# A helical minibinder against a bacterial nucleoside 2-deoxyribosyltransferase

The target is a bacterial nucleoside 2-deoxyribosyltransferase, from a family of enzymes that move deoxyribose between nucleobases. The site combines a hydrophobic patch, formed by loops, strands and a helix near the C-terminus, with a polar, partly charged rim. All structures and binding effects described here are computed, and none has been measured.

Target sequence: MQLYLAARYSRRLELCKYRDELRAMGHVVQATWLDGQHQVSDTGAPLGNEGESLVEDDSSGDKAARLREKFALDDFDEVFDCDMLIAFTEPPRSAPNRGGRHVEMGIALGRGIPVVIVGSRENIFCWLPQVRYFYDWRDVKGWLERIAEDRRVPT

Starting binder, 64 residues: QRRFTRRERREWMIAILEDMIREHLRKYRRRRRNGDDGGDGEDDEIEARSYAKLMRLLDRAKRQ

Predicted structure:
């Protein structure tokens, strides 16, 4: 399948491992935010792994604004064109965040793309019938492996 | 990473949606056997809406 992975930015390195596991299973993972370039300073410099801890606002310079527009277009297209979105969620009301993963889930739901949740149901839309819940990442991998085996689908 | 054909992507999507529908029905049937109704048939109305959503997604995937 062509997959998109959504999570809070601070989990980026963890999700890079999951991406690599899915690719080893024969899936396409198209989620370029995992490359660490989509968080930029007000001058357009990459923030790396610390990006979630920095405040962004509308005072961004022209270079930063153009890069953010490009990354927003990329993220939107990658969600819009995926076969399934896998969202790694947080406990409800656990911390403030920018909420990008909730928007990405909303794009997938509006497109009629199946959504998988790993962790907790963060909002009411996580209870929709097209949203499948798993507690543990291993259960998602086991599920995809069983479907591939039963159907003998190329991986 | 390798590319999937349009046919392979469709076959995967159908497989995923069929499995989700089976799991959904399994949970509904288990709830019915355990006597978990609201006393007014509201569960059956919610189930009809949920099943219709899933079947629409499956039918769309099959037409691609």
């Amino acid at each position: 399948m062509q997959l998109y992975l959504a999570a809070r930015y601070s989990r980026r390195l963890e999700l890079c491992k999951y991406r690599d596991e899915l690719r080893a299973m024969g899936h396409v993972v198209q989620a370029t935010w995992l490359d660490g370039q989509h968080q930029v300073s007000d001058t357009g410099a990459p923030l790396g792994n610390e990006g979630e801890s920095l405040v962004e606002d509308d005072s961004s310079g022209d270079k930063a604004a153009r890069l953010r527009e490009k990354f927003a277009l990329d993220d939107f297209d990658e969600v819009f064109d995926c076969d399934m979105l896998i969202a790694f969620t947080e406990p409800p009301r656990s911390a403030p965040n920018r909420g990008g993963r909730h928007v990405e889930m909303g794009i997938a739901l509006g497109r009629g793309i199946p959504v998988v949740i790993v962790g907790s149901r963060e909002n009411i839309f996580c209870w929709l019938p097209q949203v499948r819940y798993f507690y543990d990442w291993r259960d998602v991998k086991g599920w995809l492996e069983r479907i591939a085996e039963d159907r003998r689908v190329p991986t | 990473q390798r590319r999937f054909t349009r046919r392979e992507r469709r076959e995967w999507m159908i497989a995923i949606l069929e499995d989700m529908i089976r799991e959904h029905l399994r949970k509904y049937r288990r709830r019915r056997r355990n006597g978990d109704d609201g006393g007014d048939g509201e569960d059956d109305e919610i189930e009809a809406r949920s099943y219709a959503k899933l079947m629409r997604l499956l039918d769309r995937a099959k037409r691609q």

The binder's helix 1 lies across the target's Met1, Met84, Pro114, Trp143 and Ile147, with Asp83, Arg132 and Arg151 at the margins. Helix 2 meets the target's loops at Gly112 and Pro129. Each step makes several binder replacements in the incumbent, the best design so far, and is compared with it.

## The N-terminal loop and the two helices

Step 1, p.Phe4Met + p.Arg9Gln, scores far below the incumbent. The binder's Arg9 forms a salt bridge with the target's Asp83 and a hydrogen bond to the backbone of Asp81, whereas the shorter, uncharged Gln only grazes this region. Met4 keeps the target's Met1 but loses His27. The lost charge pair is a plausible cause, though it is not tested alone.

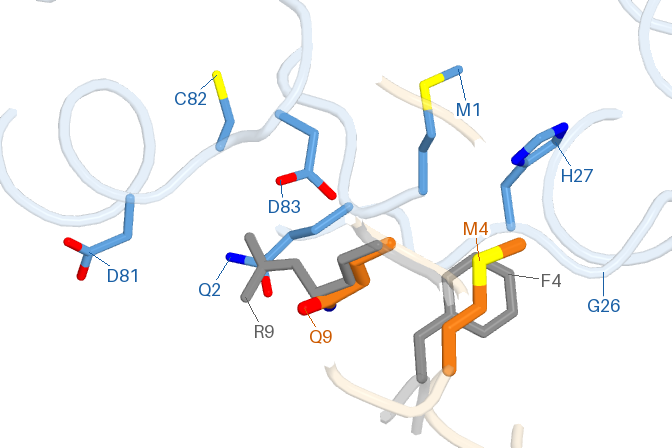
The replacements p.Phe4Met + p.Arg9Gln near the target's Met1, His27, Asp81 and Asp83, with old side chains gray, new ones orange and target residues blue. In every panel, a dashed line is a polar contact in that particular model; the description keeps to bonds found in a majority of the models.

In step 2, p.Leu17Lys + p.Leu54Met, the modelled interaction gets much weaker. Lys17 gains a hydrogen bond to the backbone of the target's Gly112, but brings a charge against the nonpolar Pro114, which may cost more than the bond returns. Met54 retains the target's Pro129 and loses Gln130.

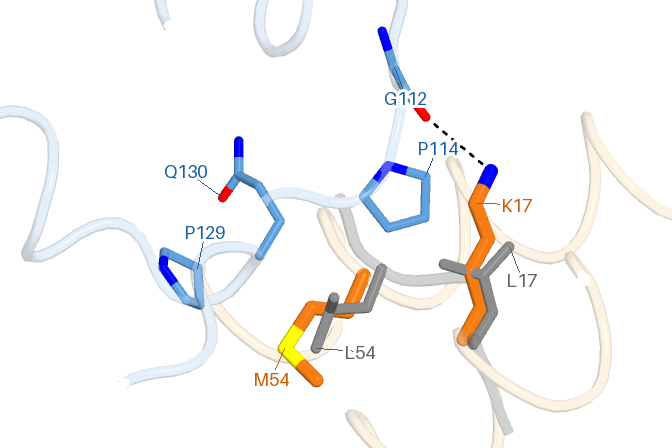
The replacements p.Leu17Lys + p.Leu54Met with the target's Gly112, Pro114, Pro129 and Gln130.

Step 3, p.Phe4Arg + p.Arg60Lys, is predicted to be neutral, and the incumbent stays. Arg4 gives up the phenylalanine's contacts with the target's Met1 and His27. Lys60 still bonds to the backbone of the target's Arg111, close to its like charge, but no longer to Gly112. Phe4 thus looks dispensable, which points to the loss of Arg9 as the trouble in step 1.

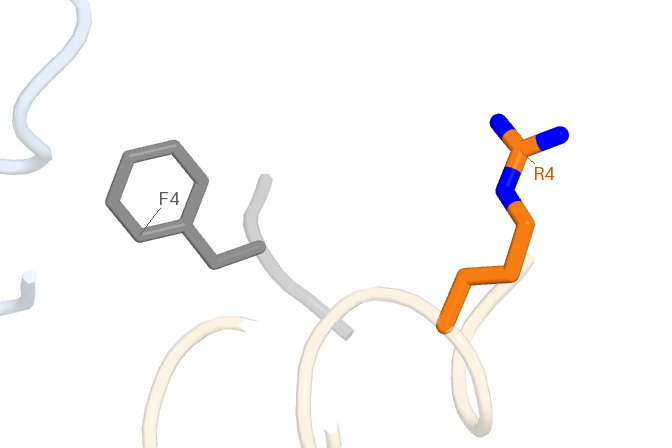
The replacement p.Phe4Arg, with the old binder overlaid on the new pose and no target residue near enough to draw.

Step 4, p.Arg2Ser + p.Ala15Gly + p.Glu23Ser + p.Arg60Phe, is predicted to destabilize the complex severely. The old residues at 15, 23 and 60 meet the target's Arg151, Arg132 and Arg111–Gly112, respectively, but the variant cannot be placed reliably, so its contacts are unknown. Glycine tends to loosen a helix, and phenylalanine cannot replace arginine's hydrogen bonds; either might contribute.

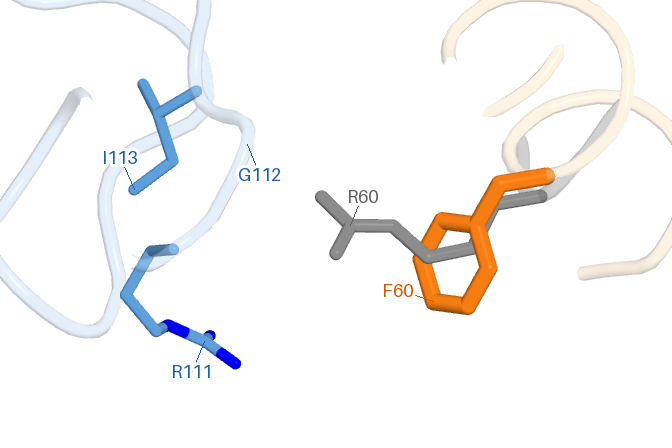
The replacement p.Arg60Phe with the target's Arg111, Gly112 and Ile113.

With p.Arg2Phe + p.Ser50Val, step 5 scores well below the incumbent. Phe2 settles against the target's Gln2 and Val28, where arginine only brushes Val28, and Val50 meets Pro129 as serine does. Binder contacts with the target's Val153 and Pro154 disappear, but they also do in the neutral step 3. The contacts do not explain this drop.

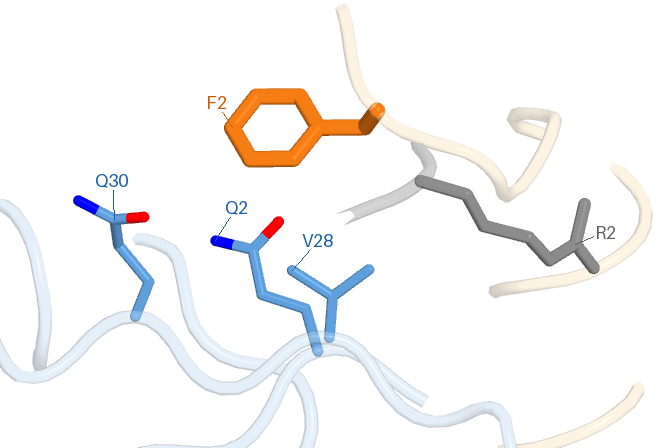
The replacement p.Arg2Phe near the target's Gln2, Val28 and Gln30, with the old binder overlaid on the new pose.

Step 6, p.Arg9His + p.Ala15Trp, is predicted to be strongly deleterious. His9 hydrogen-bonds to the target's Asp83 but lacks the salt bridge and the bond to Asp81. Trp15 covers the target's Asp150 as well as Arg151, while the binder's Trp12 loses the target's His27 and Ala148. The added bulk may displace Trp12, compounding the loss of charge.

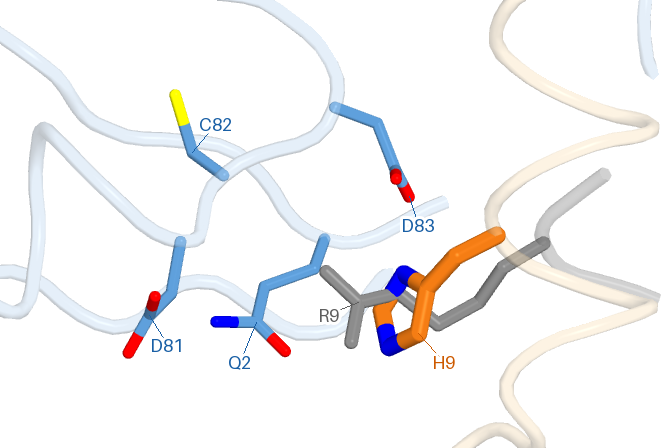
The replacement p.Arg9His with the target's Gln2, Asp81 and Asp83.

The modelled interaction gets weaker in step 7, p.Phe4Met + p.Glu18Arg + p.Glu23Leu + p.Lys53Glu. Met4 again holds only the target's Met1, and positions 18 and 53 have little contact before or after. Leu23 still lies against the target's Arg132 but offers it no opposite charge. Together with Arg18, this may make helix 1 too positive for an arginine-rich rim.

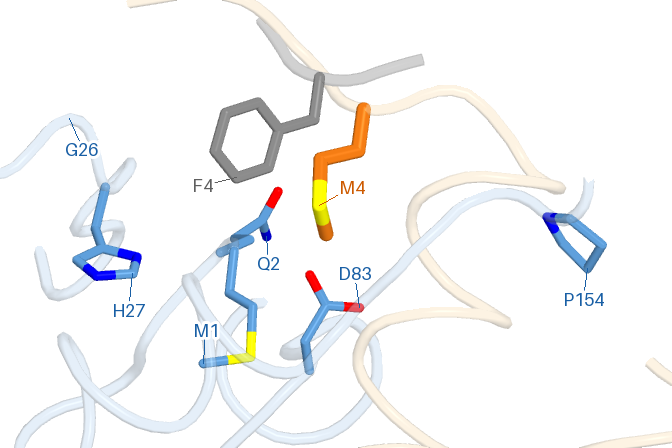
The replacement p.Phe4Met with the target's Met1, His27 and Pro154.

Step 8, p.Phe4Leu + p.Leu17Trp, scores above the incumbent and takes its place. Leucine at 17 reaches only the target's Pro114, while the broad indole also covers Ile113 and Gln130. Leu4 keeps the target's Met1 and drops His27. Elsewhere, the binder's Arg3 gains a hydrogen bond to the target's Gln2, and Arg9 loses its bond to Asp81. Extra burial by Trp17 is the likelier source of the gain, but both replacements carry forward.

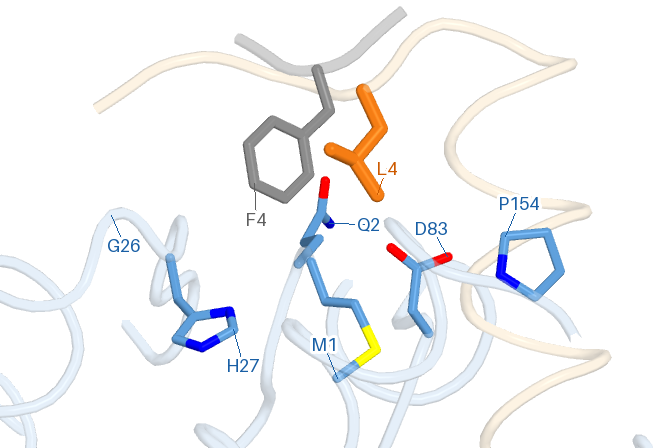
The replacement p.Phe4Leu with the target's Met1, Gln2 and His27.

## Helix 1 and the Arg132–Trp143 face

Step 9, p.Gln1Glu + p.Trp12Ile + p.Glu23Trp + p.His24Met, is predicted to be deleterious. Trp12 spans the target's Met1, His27, Ile147, Ala148 and Arg151, of which isoleucine reaches only Met1. Glu1 adds a salt bridge to the target's Arg23, Trp23 stays against Arg132, and Met24 loses a faint contact with Pro129. The new charge pair apparently cannot make up for the uncovered surface.

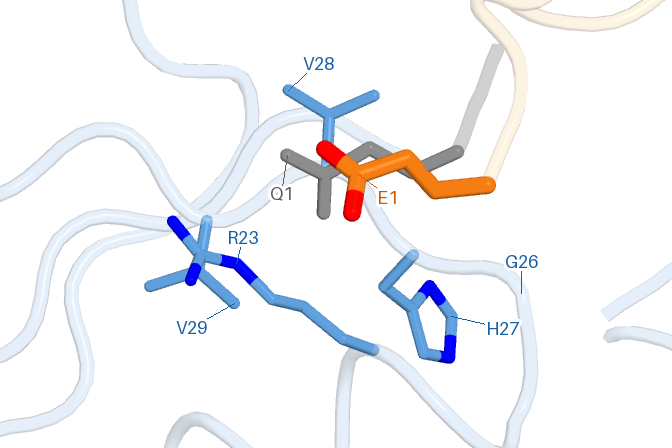
The replacement p.Gln1Glu with the target's Arg23, Val28 and Val29.

Step 10, p.Glu8Lys + p.Glu23Ser, scores below the incumbent. The short Ser23 hardly reaches the target's Arg132, against which glutamate rests. Position 8 remains at the fringe of the target's Arg151, now with a like charge. Both replacements remove an acid near a target arginine, so poorer charge matching is a reasonable reading.

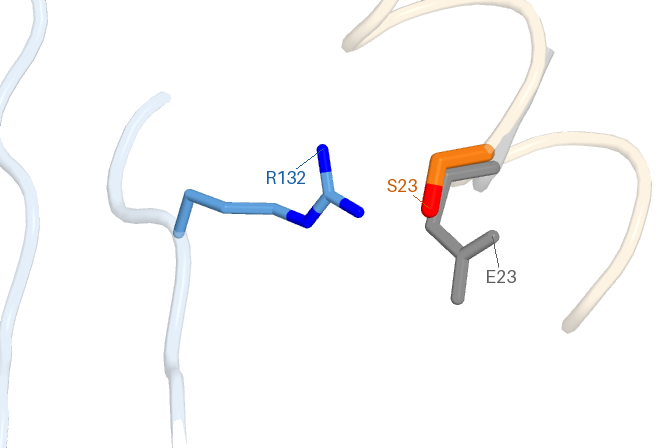
The replacement p.Glu23Ser beside the target's Arg132.

Step 11, p.Arg3Val + p.Met20Leu + p.Leu57Asp + p.Arg60Lys, is predicted to destabilize the complex. Branched Leu20 trades methionine's contacts with the target's Gln130 and Trp143 for Arg132. Asp57 and Lys60 largely withdraw from the target's Arg111, Gly112 and Gln130, and Val3 loses the hydrogen bond to Gln2. With losses along both helices, no single replacement can be blamed.

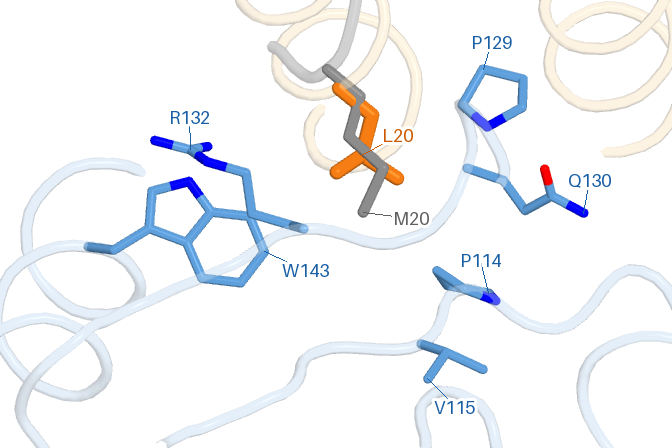
The replacement p.Met20Leu with the target's Gln130, Arg132 and Trp143.

In step 12, p.Leu4Ile + p.Asp19Lys + p.Glu23Tyr + p.Ser50Val, the modelled interaction weakens. Asp19 pairs with the target's Arg132 and Arg146 and hydrogen-bonds to Trp143; lysine exchanges these for a salt bridge to Asp150. Ile4, Tyr23 and Val50 keep their predecessors' partners. Removing both acids and adding a positive charge near the target's arginines is probably unfavorable.

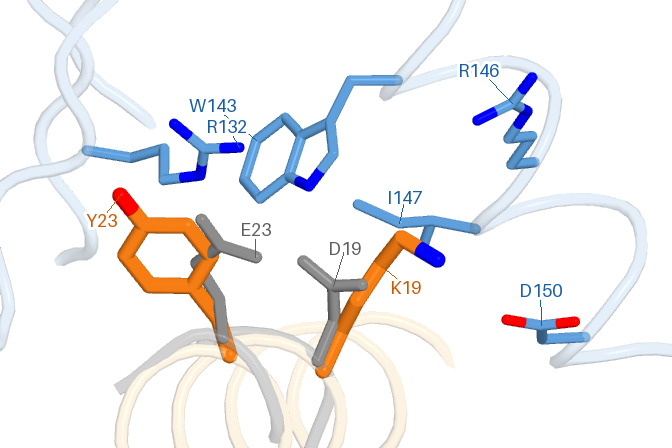
The replacements p.Asp19Lys + p.Glu23Tyr with the target's Arg132, Trp143, Arg146 and Asp150.

For step 13, p.Arg2Trp + p.Asp19Val, the design scores below the incumbent. Val19 keeps contact with the target's Trp143 and Ile147 without aspartate's polar bonds, and the binder's Ile16 shifts from Trp143 to Ile147. Trp2, like arginine, only skims the target's Val28. Valine's branching may fit poorly in this helix, or the exposed tryptophan may be costly; the lost bonds need not be the cause.

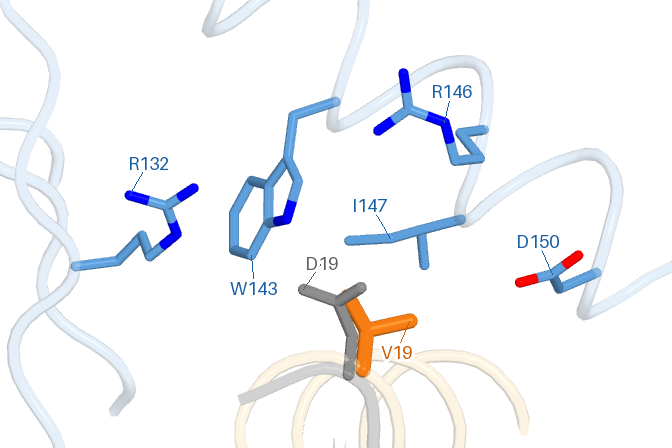
The replacement p.Asp19Val with the target's Arg132, Trp143, Arg146 and Ile147.

## Around the target's Met1, Asp83 and Ile147

Step 14, p.Arg3Gln + p.Arg9Tyr + p.Trp12Gln + p.Ser50Asp, is predicted to be highly deleterious. Tyr9 touches the target's Asp83 without a salt bridge, and Gln12 retains only Met1 from tryptophan's broad footprint. Gln3 loses the bond to the target's Gln2, while Asp50 stays on Pro129. Giving up a charge pair and a large hydrophobic contact together likely accounts for the size of the fall.

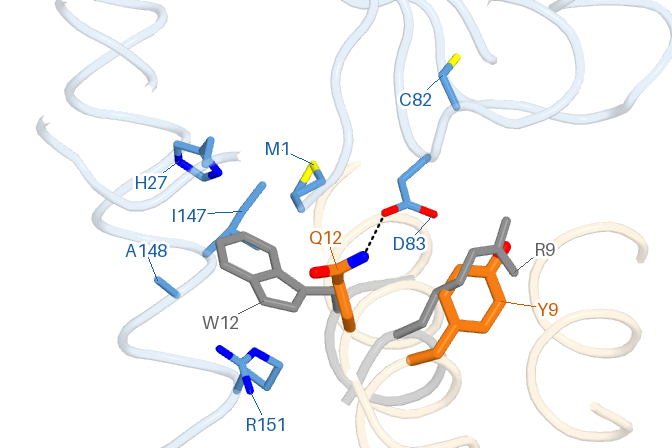
The replacements p.Arg9Tyr + p.Trp12Gln with the target's Met1, His27, Asp83 and Ile147.

Step 15, p.Arg3His + p.Met13Lys + p.Met55Val + p.Arg60Glu, scores about level with the incumbent and is not kept. Lys13 leaves methionine's place on the target's Pro114 for a salt bridge with Asp83. His3 loses the hydrogen bond to the target's Gln2, Glu60 loses those to the Arg111 and Gly112 backbone, and position 55 stays off the interface. The new bridge may offset these losses, or they may simply matter little.

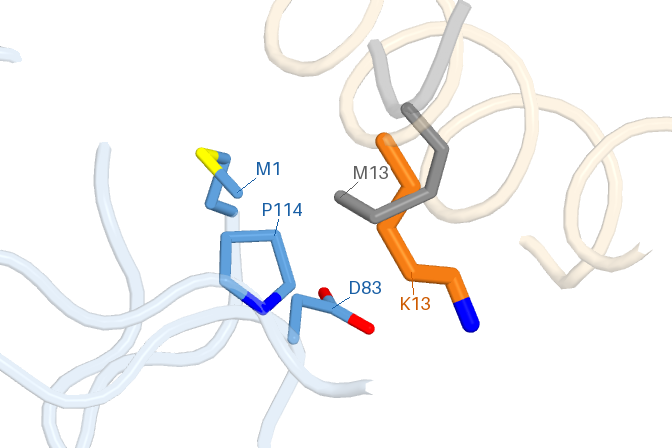
The replacement p.Met13Lys with the target's Met1, Asp83 and Pro114.

The modelled interaction gets far weaker in step 16, p.Gln1Tyr + p.Arg9Asn + p.Trp12Tyr + p.Met20Glu. Asn9 offers the target's Asp83 a hydrogen bond in place of a salt bridge, and the smaller ring of Tyr12 misses His27 and Arg151. Glu20 pairs with the target's Arg132 but leaves Gln130 and Trp143, and Tyr1 loses Arg23 and Val28. The new polar bonds seem a poor trade for the lost charge and packing.

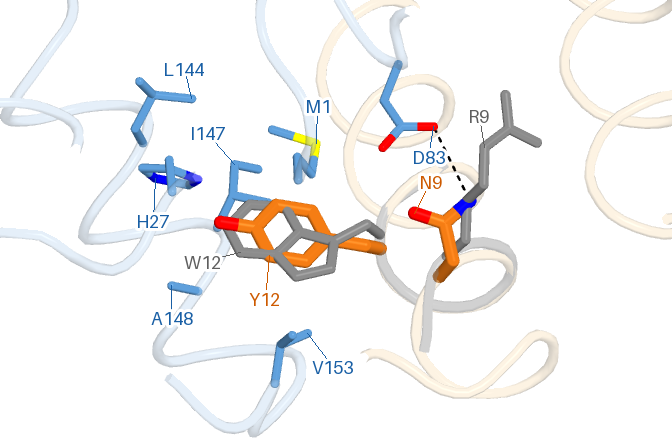
The replacements p.Arg9Asn + p.Trp12Tyr with the target's Met1, His27, Asp83 and Ile147.

Step 17, p.Leu4Asn + p.Ile16Ser + p.Glu23Gln + p.Leu57Asn, is predicted to destabilize the complex greatly. Ile16 fills the space among the target's Met1, Met84, Pro114 and Trp143, which serine scarcely reaches. Asn4 bonds to the backbone of the target's Met1, Gln23 stays on Arg132, and Asn57 loses Gln130. A poorly filled hydrophobic center is the most plausible explanation.

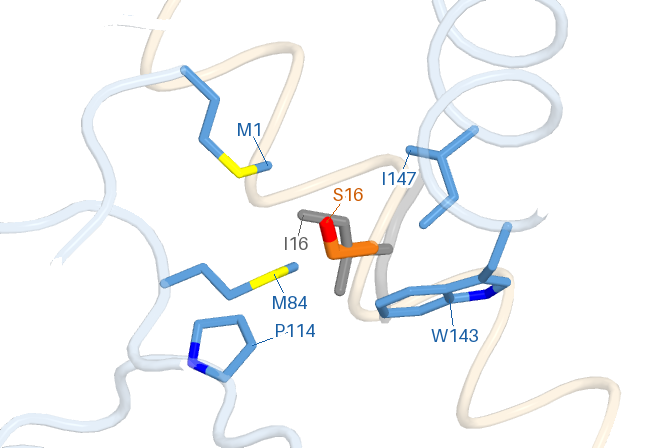
The replacement p.Ile16Ser with the target's Met1, Met84, Pro114 and Trp143.

Step 18, p.Glu11Tyr + p.Trp12Arg, scores far below the incumbent. Tyr11 stays against the target's Arg151 but forfeits the salt bridge. Arg12 keeps the target's Met1 and Ala148 while losing His27, Ile147 and Arg151. A flexible, charged side chain is probably a poor substitute for a flat indole on this largely nonpolar surface.

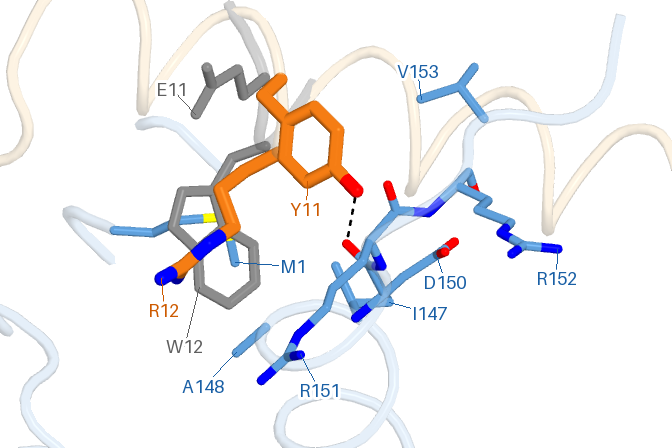
The replacements p.Glu11Tyr + p.Trp12Arg with the target's Met1, Ile147, Ala148 and Arg151.

Step 19, p.Arg3Gln + p.Glu11Gln + p.Met13Arg + p.Asp19Ala, is predicted to be beneficial and becomes the incumbent. Arg13 moves from the target's Pro114 to a salt bridge with Asp83, and the binder's Arg9 regains the target's Gln2 and Asp81 backbone. Ala19 sits against the target's Trp143 and Ile147 without aspartate's polar bonds, Gln11 drops the bridge to Arg151, and Gln3 drops the bond to Gln2. Those bonds therefore appear expendable. The paired arginines and a small, helix-favoring alanine may supply the gain, though neither is isolated.

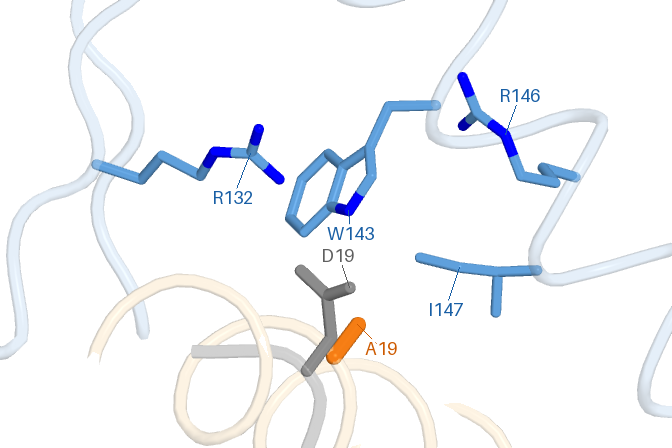
The replacement p.Asp19Ala with the target's Arg132, Trp143, Arg146 and Ile147.

## The resulting complex

The best design overall is that of step 19, carrying p.Arg3Gln + p.Phe4Leu + p.Glu11Gln + p.Met13Arg + p.Leu17Trp + p.Asp19Ala. It scores above the starting binder, and its interface is predicted with confidence.

Its sequence: QRQLTRRERRQWRIAIWEAMIREHLRKYRRRRRNGDDGGDGEDDEIEARSYAKLMRLLDRAKRQ

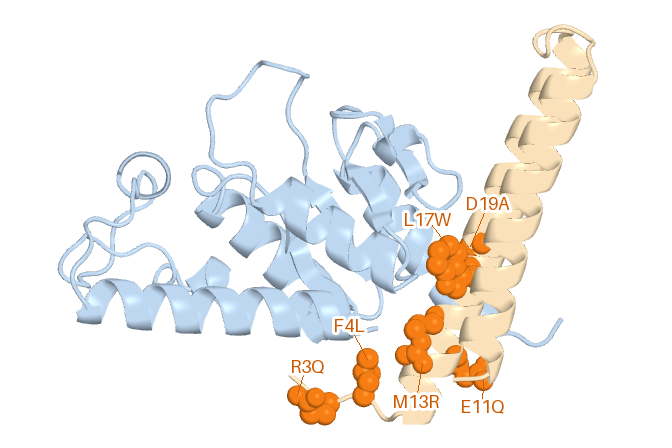
The whole final complex, with the target pale blue, the binder pale orange and side chains that differ from the start as orange spheres.

## What this target wants from a binder

The predictions favor a hydrophobic stripe along helix 1, although every inference rests on replacements made in groups. The binder's Trp12 covers the target's surface from Met1 to Arg151, and no design with a substitute keeps pace. Ile16 fills the center, Trp17 spreads over the target's Ile113, Pro114 and Gln130, and flexible Met20 reaches from Gln130 to Trp143. Alanine suits positions 15 and 19. On helix 2, Leu54 and Leu57 cover the neighboring target loops.

At the rim, the predictions favor arginine at 9, joined by arginine at 13, facing the target's Asp83, and glutamate at 23 facing its Arg132. Every design lacking Arg9 scores far lower, and every design lacking Glu23 scores lower. Binder positions 3, 4, 11 and 60 appear more tolerant.

The models argue against shrinking the side chains at 12 and 16, placing charges on the hydrophobic patch, and adding bulk at position 2 or 15. An extra salt bridge or hydrogen bond is not expected to repay the loss of central packing.